Side-chain changes in a minibinder against a large polyvalent protein associated domain-containing protein

The site posed a mixed chemical problem: a binder had to cover hydrophobic side chains on the target's strands while accommodating acidic loops around them. The target was a large polyvalent protein associated domain-containing protein from Pseudomonadota, and the binder was a helical protein of 86 residues. All structures and binding effects were predicted from computed interfaces, not measured.

Target sequence: MSSIGIIFRENRQLKELPEDWIPTPLGTRQKVCEIVGDIMRTVPSGRLALTVTVEGEDESLDPRTISVSGVWGDAEMMVIRALCLAFDGRFYDAETAEFIEL

Starting binder: SKKLILERIAFTAWIFKQLVFGHHKKIGAAFSEIRSIIKNPGLTNEEKARKVIKVIEEGLGPFEKKYPFIKRLSNFLKAKLRMVLQ

Here is the predicted structure of the unmutated complex.
């Protein structure tokens, strides 16, 4: 069964956030897509059970999140951790409803 | 537990509304309705699961082609809700 997750930048405790908070932008879309591409190339294409998407309703705005879907084994988790480190971000795993610590 | 599954779904709905679809009026409203249903103490866990599945299909379903992540999220959530109905 596939799981769903999301990577975002937020240093505050989630319980302290106002109801209408939104995460900090990750960078320009061009730069974010470049970083994601570089990381994804560290693992051969077709061997990851992972789909990674740079999210954003309006492509003219800086992306704030990266969505992830698939099955996380060791290789997939290495990619997820690399993405978090690159963006100073956190990963929310909807299967466990938990955040991964770096 | 069935209650824990539902609590995780409500939290996930809040997270994804805030993180990905906060500016999308109709998708945001669907996530808010999911939370409202789960938090309603007047409903059994099975009633909550059935009503949330209906909101997913009617409220998120129209956006699955435009937003492939919505399709993946909808399938994930429905799979969890079916566990509540077992």
């Amino acid at each position: 069964m596939s799981s769903i997750g999301i990577i975002f930048r937020e240093n505050r405790q989630l319980k302290e956030l106002p109801e209408d908070w939104i995460p900090t932008p990750l960078g320009t879309r061009q730069k974010v897509c470049e970083i994601v591409g570089d990381i994804m190339r560290t693992v051969p294409s077709g061997r990851l059970a992972l789909t990674v998407t740079v999210e954003g309703e309006d492509e003219s705005l800086d992306p704030r999140t990266i969505s992830v879907s698939g099955v996380w084994g060791d290789a997939e988790m290495m990619v997820i951790r690399a993405l978090c480190l690159a963006f100073d971000g956190r990963f929310y795993d909807a299967e466990t409803a938990e955040f991964i610590e770096l | 537990s069935k209650k824990l599954i539902l609590e995780r779904i409500a939290f996930t709905a809040w997270i994804f509304k805030q993180l990905v679809f906060g500016h999308h009026k109709k998708i945001g409203a669907a996530f808010s309705e999911i939370r409202s249903i789960i938090k309603n103490p007047g409903l059994t866990n099975e009633e909550k699961a059935r009503k949330v599945i209906k909101v997913i299909e009617e409220g998120l379903g129209p956006f699955e082609k435009k937003y492939p992540f919505i399709k993946r999220l909808s399938n994930f959530l429905k799979a969890k809700l079916r566990m509540v109905l077992q």

Each round changed binder residues in the best design so far and was compared with it. Only improvements were carried forward.

Round 1 made G22P in the loop after helix 1, where glycine had no lasting target contact. The variant was predicted to bind more tightly and was kept. Proline rested against target I22 and E57, probably adding buried surface while stiffening the loop.

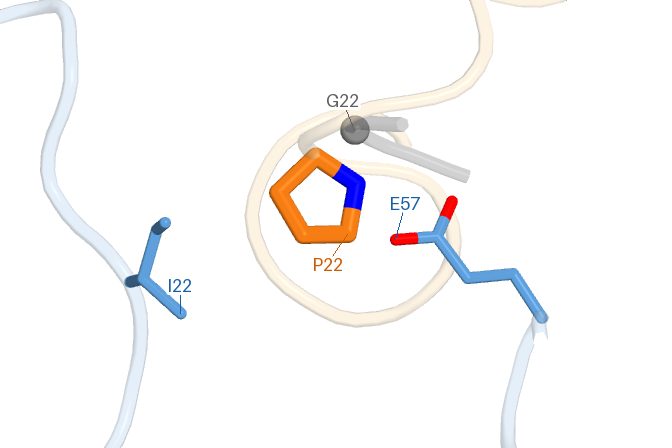
G22P with target I22 and E57, showing the old residue in gray, the new in orange and the target's in blue. These views use one predicted model apiece and draw its polar contacts as dashes; the discussion ignores those that don't recur across predictions.

Round 2 tested K80Y in helix 4, where lysine formed a salt bridge with target E95. Predicted binding was weaker. Tyrosine touched target M1 instead, apparently a poor exchange for the charge pair.

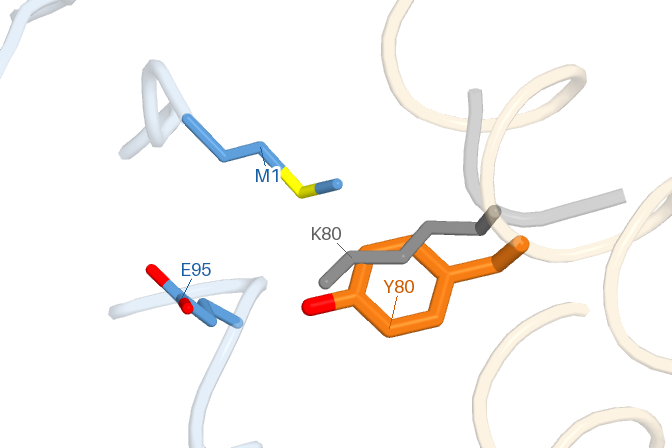
K80Y with target M1 and E95.

In round 3, F69M replaced a helix 4 ring lying against target I4, I6, E55 and S67. Predicted binding was essentially unchanged. Methionine retained only target I4 and E55, suggesting that the ring's wider coverage was dispensable.

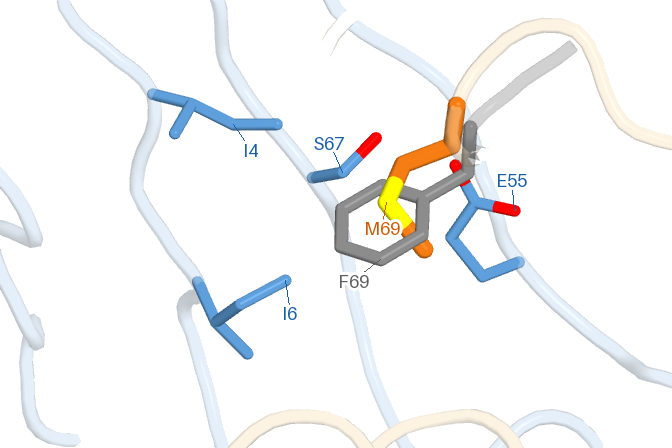
F69M with target I4, I6, E55 and S67.

Round 4 introduced F76R in helix 4, where phenylalanine covered target S3, I4, A94 and E95. The change was predicted to impair binding severely. Arginine reached target M1 and formed a salt bridge with E95 but left S3, I4 and A94. The charge pair seemingly could not replace nonpolar packing.

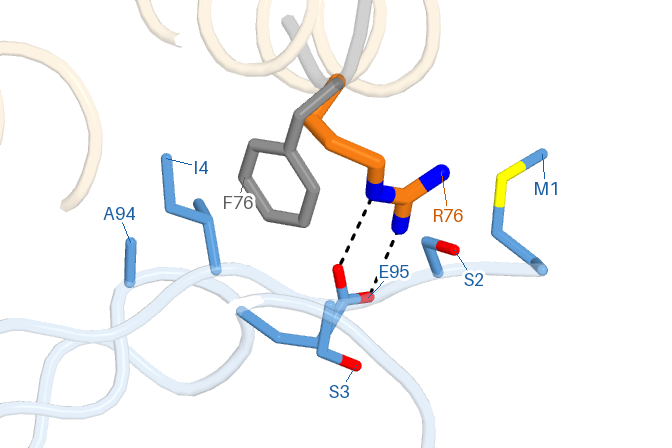
F76R with target M1, S3, I4, A94 and E95.

Round 5 combined F11K/F69V. Binder F11, in helix 1, had touched target L14 and Y92, and binder F69 had touched target I4, I6, E55 and S67. Predicted binding was stronger, and both changes were kept. Lysine lay against target L14 and A97 and hydrogen-bonded to the A97 backbone, while valine touched only target E55. The new bond may have helped, but neither change was tested alone.

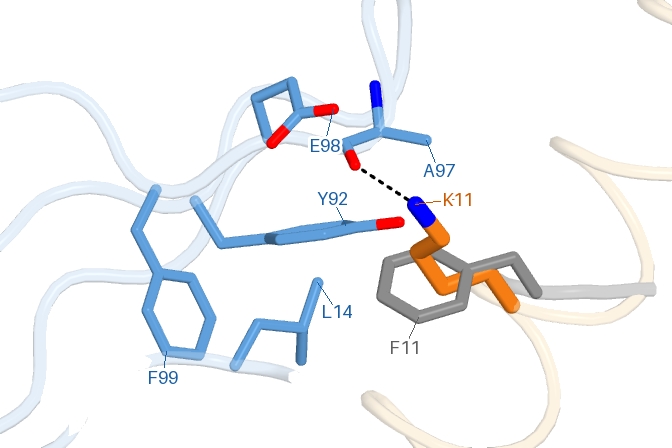
F11K with target L14, Y92, A97 and E98.

Round 6 made F21L at a loop residue that only grazed target E57. This design was predicted to bind more weakly. Leucine found no stable partner, and the backbone hydrogen bond from binder H24 to target E57 disappeared, so the ring may have helped position the loop.

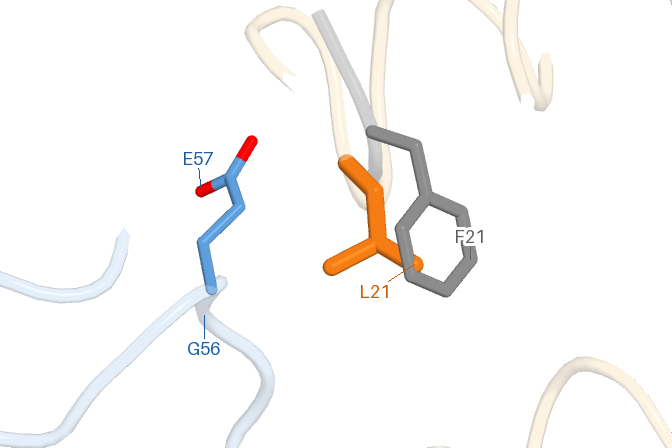
F21L with target G56 and E57.

In round 7, W14F replaced a helix 1 tryptophan that touched target L14, L17, E19 and W21 and hydrogen-bonded to the E19 backbone. Predicted binding stayed about the same. Phenylalanine merely brushed target E19, implying that the indole's contacts brought little net benefit.

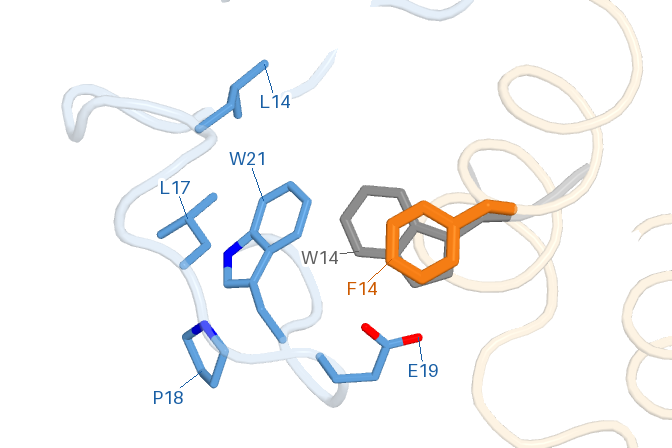
W14F with target L14, L17, E19 and W21.

Round 8 tested L19A in helix 1. Leucine had contacted target I6, F8, W21, P23 and T65, with its backbone hydrogen-bonded to T65. The change was predicted to improve binding and was carried forward. Alanine retained target W21 and P23, while binder I15 gained target I6 and binder V20 gained target T65. A smaller side chain may have let the helix settle closer.

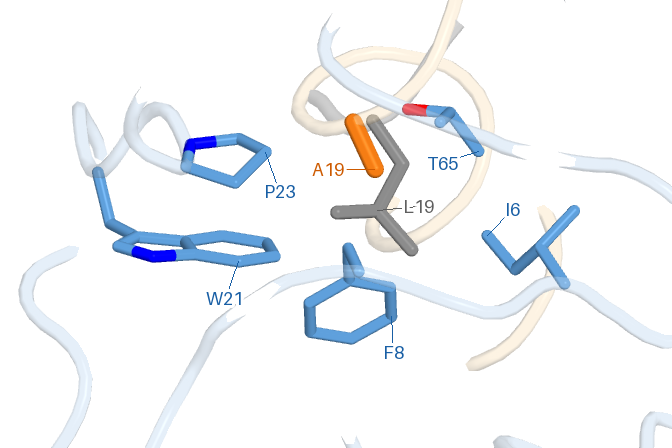
L19A with target I6, F8, W21, P23 and T65.

Round 9 introduced R35G in helix 2, where arginine formed a salt bridge with target E19. The variant was predicted to bind about as tightly. Glycine made no lasting contact, so the bridge probably contributed little, as is common for charge pairs exposed to water.

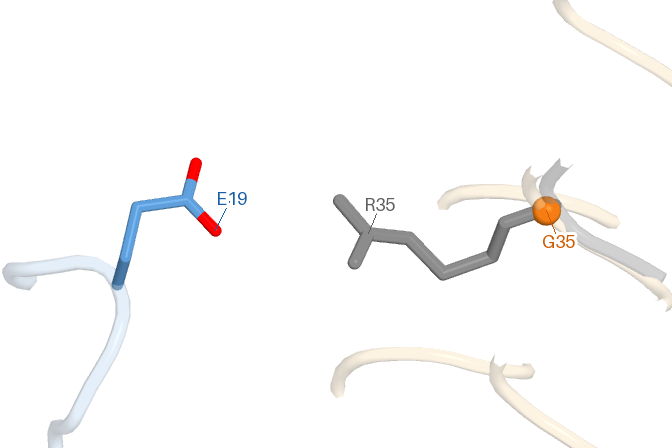
R35G with target E19.

Round 10 paired K11L/V69L. Lysine had touched target L14 and A97, bonded to the A97 backbone and formed a salt bridge with E98; valine had touched target E55. Predicted binding was similar. Binder L11 kept only its packing against target A97, while binder L69 reached target I4, E55 and S67. Added nonpolar contact may have offset the lost polar bonds.

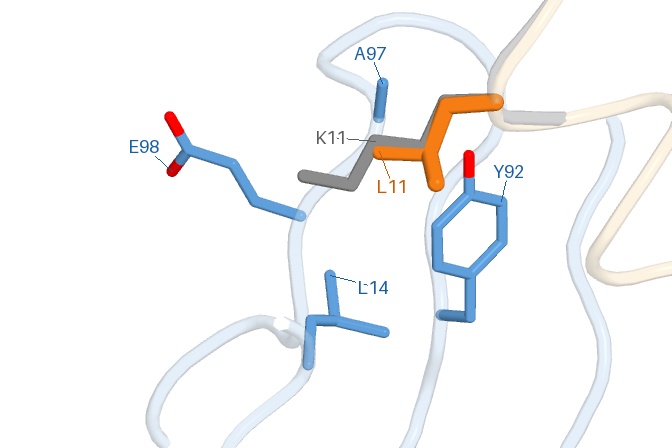
K11L with target L14, A97 and E98.

In round 11, V20F/Y67M replaced a helix 1 valine beside target I6, E55 and T65, and a loop tyrosine that touched target E57 and hydrogen-bonded to its backbone. The pair was predicted to impair binding. Phenylalanine added target S67, methionine had no steady partner, and binder A19 lost target W21 and P23. Crowding at position 20, the missing tyrosine bond or both could have been responsible.

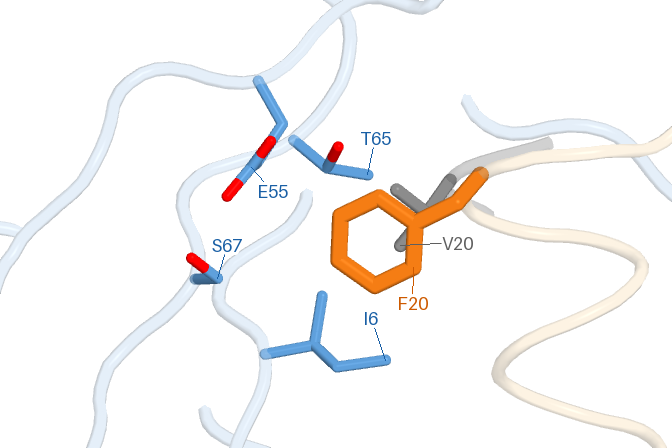
V20F with target I6, E55, T65 and S67.

Round 12 made R8H in helix 1, where arginine lay along target T96 and A97 and hydrogen-bonded to the T96 backbone. Predicted binding hardly moved. Histidine retained only target A97, suggesting that the hydrogen bond was expendable.

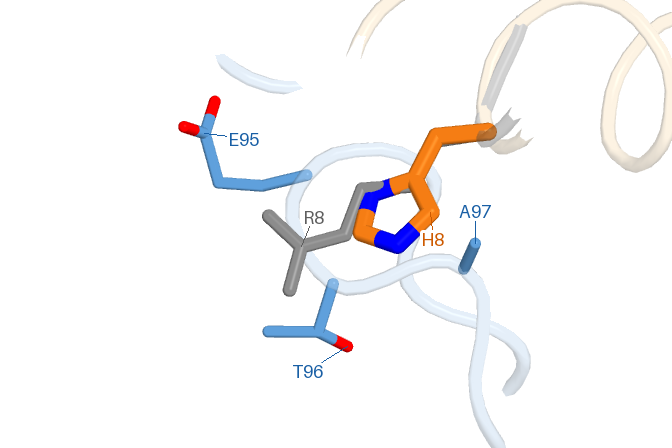
R8H with target T96 and A97.

Round 13 tested H23R at a loop histidine that touched target E57 and hydrogen-bonded to it through both backbone and side chain. No appreciable change in binding was predicted. Arginine kept the backbone bond, formed a salt bridge with target E57 and touched L61. It also approached target R64, whose like charge may have cancelled any gain.

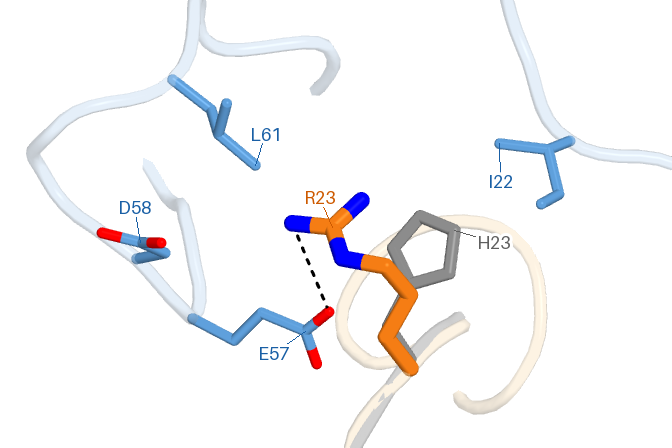
H23R with target E57 and L61.

Round 14 introduced W14Q, replacing the indole that lay against target L17, E19 and W21 and bonded to the E19 backbone. Predicted binding was comparable. Glutamine preserved the hydrogen bond without the packing, again suggesting that a large ring was unnecessary.

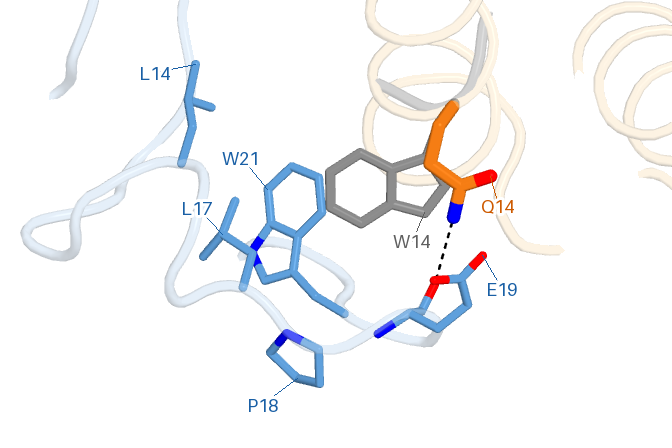
W14Q with target L17, E19 and W21.

Round 15 combined K11L/W14A, replacing the lysine that engaged target L14, A97 and E98 and the tryptophan beside target L17, E19 and W21. The variant was predicted to bind about as well as the best design so far. Leucine touched target A97, and alanine had no stable contact. Binder I15 shifted from target I6 to F8 and L14, perhaps compensating.

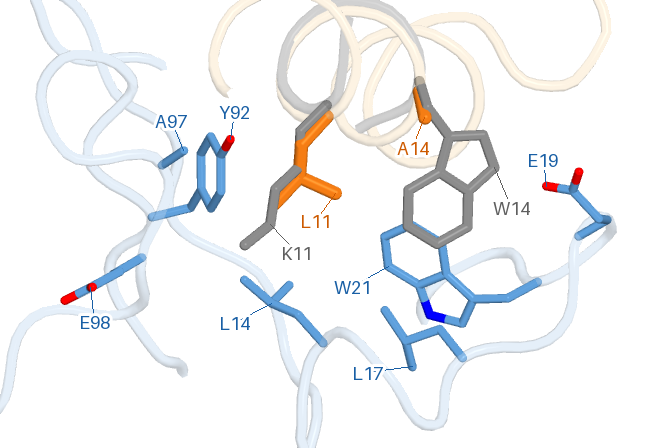
K11L/W14A with target L14, L17, E19, W21, A97 and E98.

In round 16, V69I lengthened a side chain that touched only target E55. Predicted binding remained level. Isoleucine added target S67, consistent with a position that accepted several nonpolar shapes.

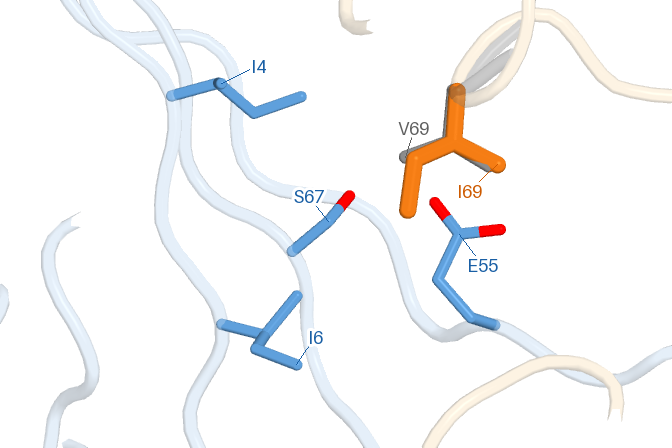
V69I with target E55 and S67.

Round 17 paired F21K/F76S. The first ring had grazed target E57, and the second had covered target S3, I4, A94 and E95. Weaker binding was predicted. Lysine only skimmed target G56 and E57, and serine scarcely reached target I4. Earlier replacements of each ring had also been unfavorable, so either loss could have contributed.

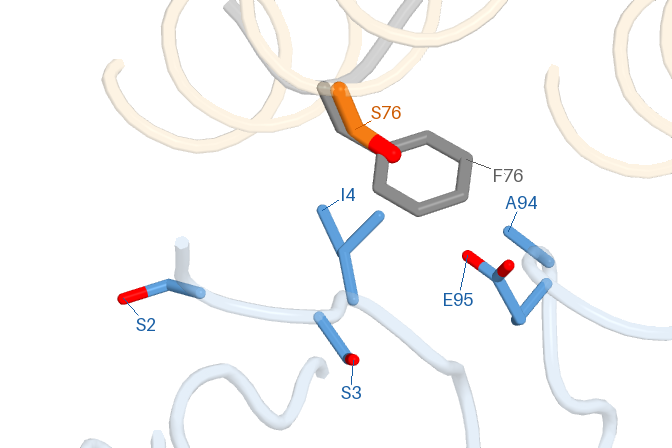
F76S with target S3, I4, A94 and E95.

Round 18 made R8A at the arginine that touched target T96 and A97 and bonded to the T96 backbone. The predicted effect on binding was negligible. Alanine made only glancing contact with target Y92 and A97, supporting the inference that neither length nor charge was needed here.

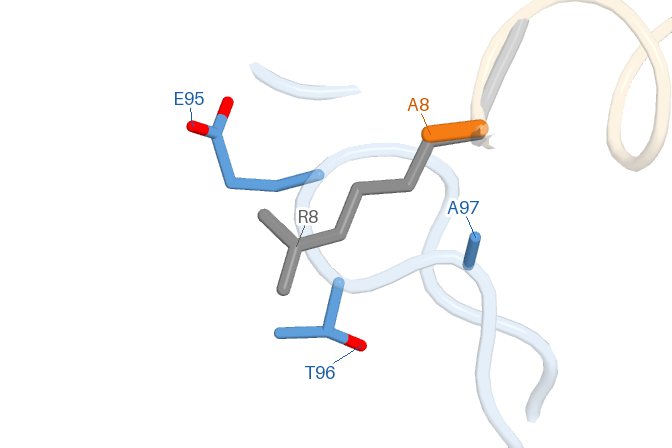
R8A with target T96 and A97.

Round 19 tested Q18R in helix 1, where glutamine touched target D20 and W21 and hydrogen-bonded to the W21 backbone. Predicted binding was much the same. Arginine kept these contacts and added a bond to the target D20 backbone, perhaps offset by the cost of ordering a longer side chain.

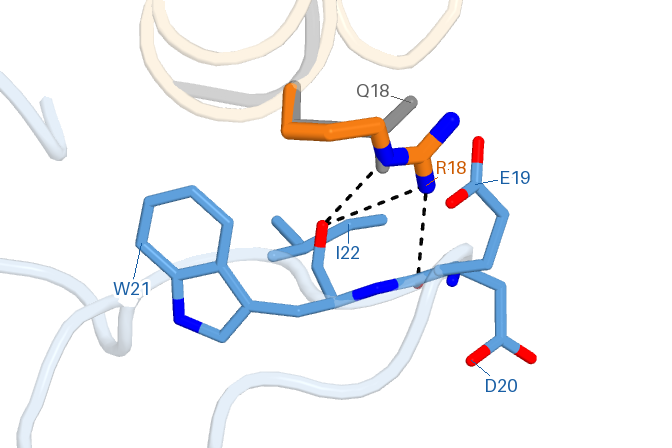
Q18R with target D20 and W21.

The best design overall came from round 8 and carried F11K/L19A/G22P/F69V. It was predicted to bind far more tightly than the start, and its interface was modelled with confidence.

Final binder: SKKLILERIAKTAWIFKQAVFPHHKKIGAAFSEIRSIIKNPGLTNEEKARKVIKVIEEGLGPFEKKYPVIKRLSNFLKAKLRMVLQ

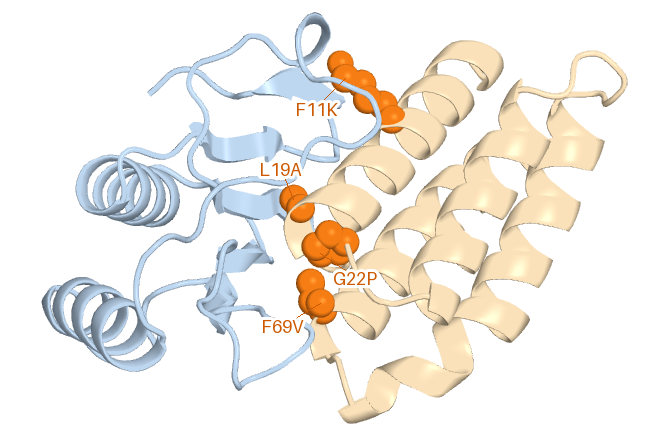
The final complex, with the target pale blue, the binder pale orange and side chains differing from the start as orange spheres.

The predictions favored a nonpolar center with side chains sized to fit. Binder T12, I15, F16 and L73 covered target I4, I6 and Y92, although none was varied. The clearest preference was for phenylalanine at binder position 76, over target I4 and A94. Alanine was favored over leucine at binder position 19, as were phenylalanine at 21, proline at 22 and a lysine at 80 paired with target E95. Binder V20 and Y67 were best retained, though they were changed only together.

Binder K11 and V69 were favored as a pair, but both positions accepted aliphatic alternatives, and positions 8, 14, 18, 23 and 35 tolerated the replacements tried. The predictions argued against a charged or small polar residue at binder position 76, changes that loosened the binder loops' hydrogen bonds to target E57, and possibly extra bulk at binder position 20. More contacts alone did not ensure stronger predicted binding.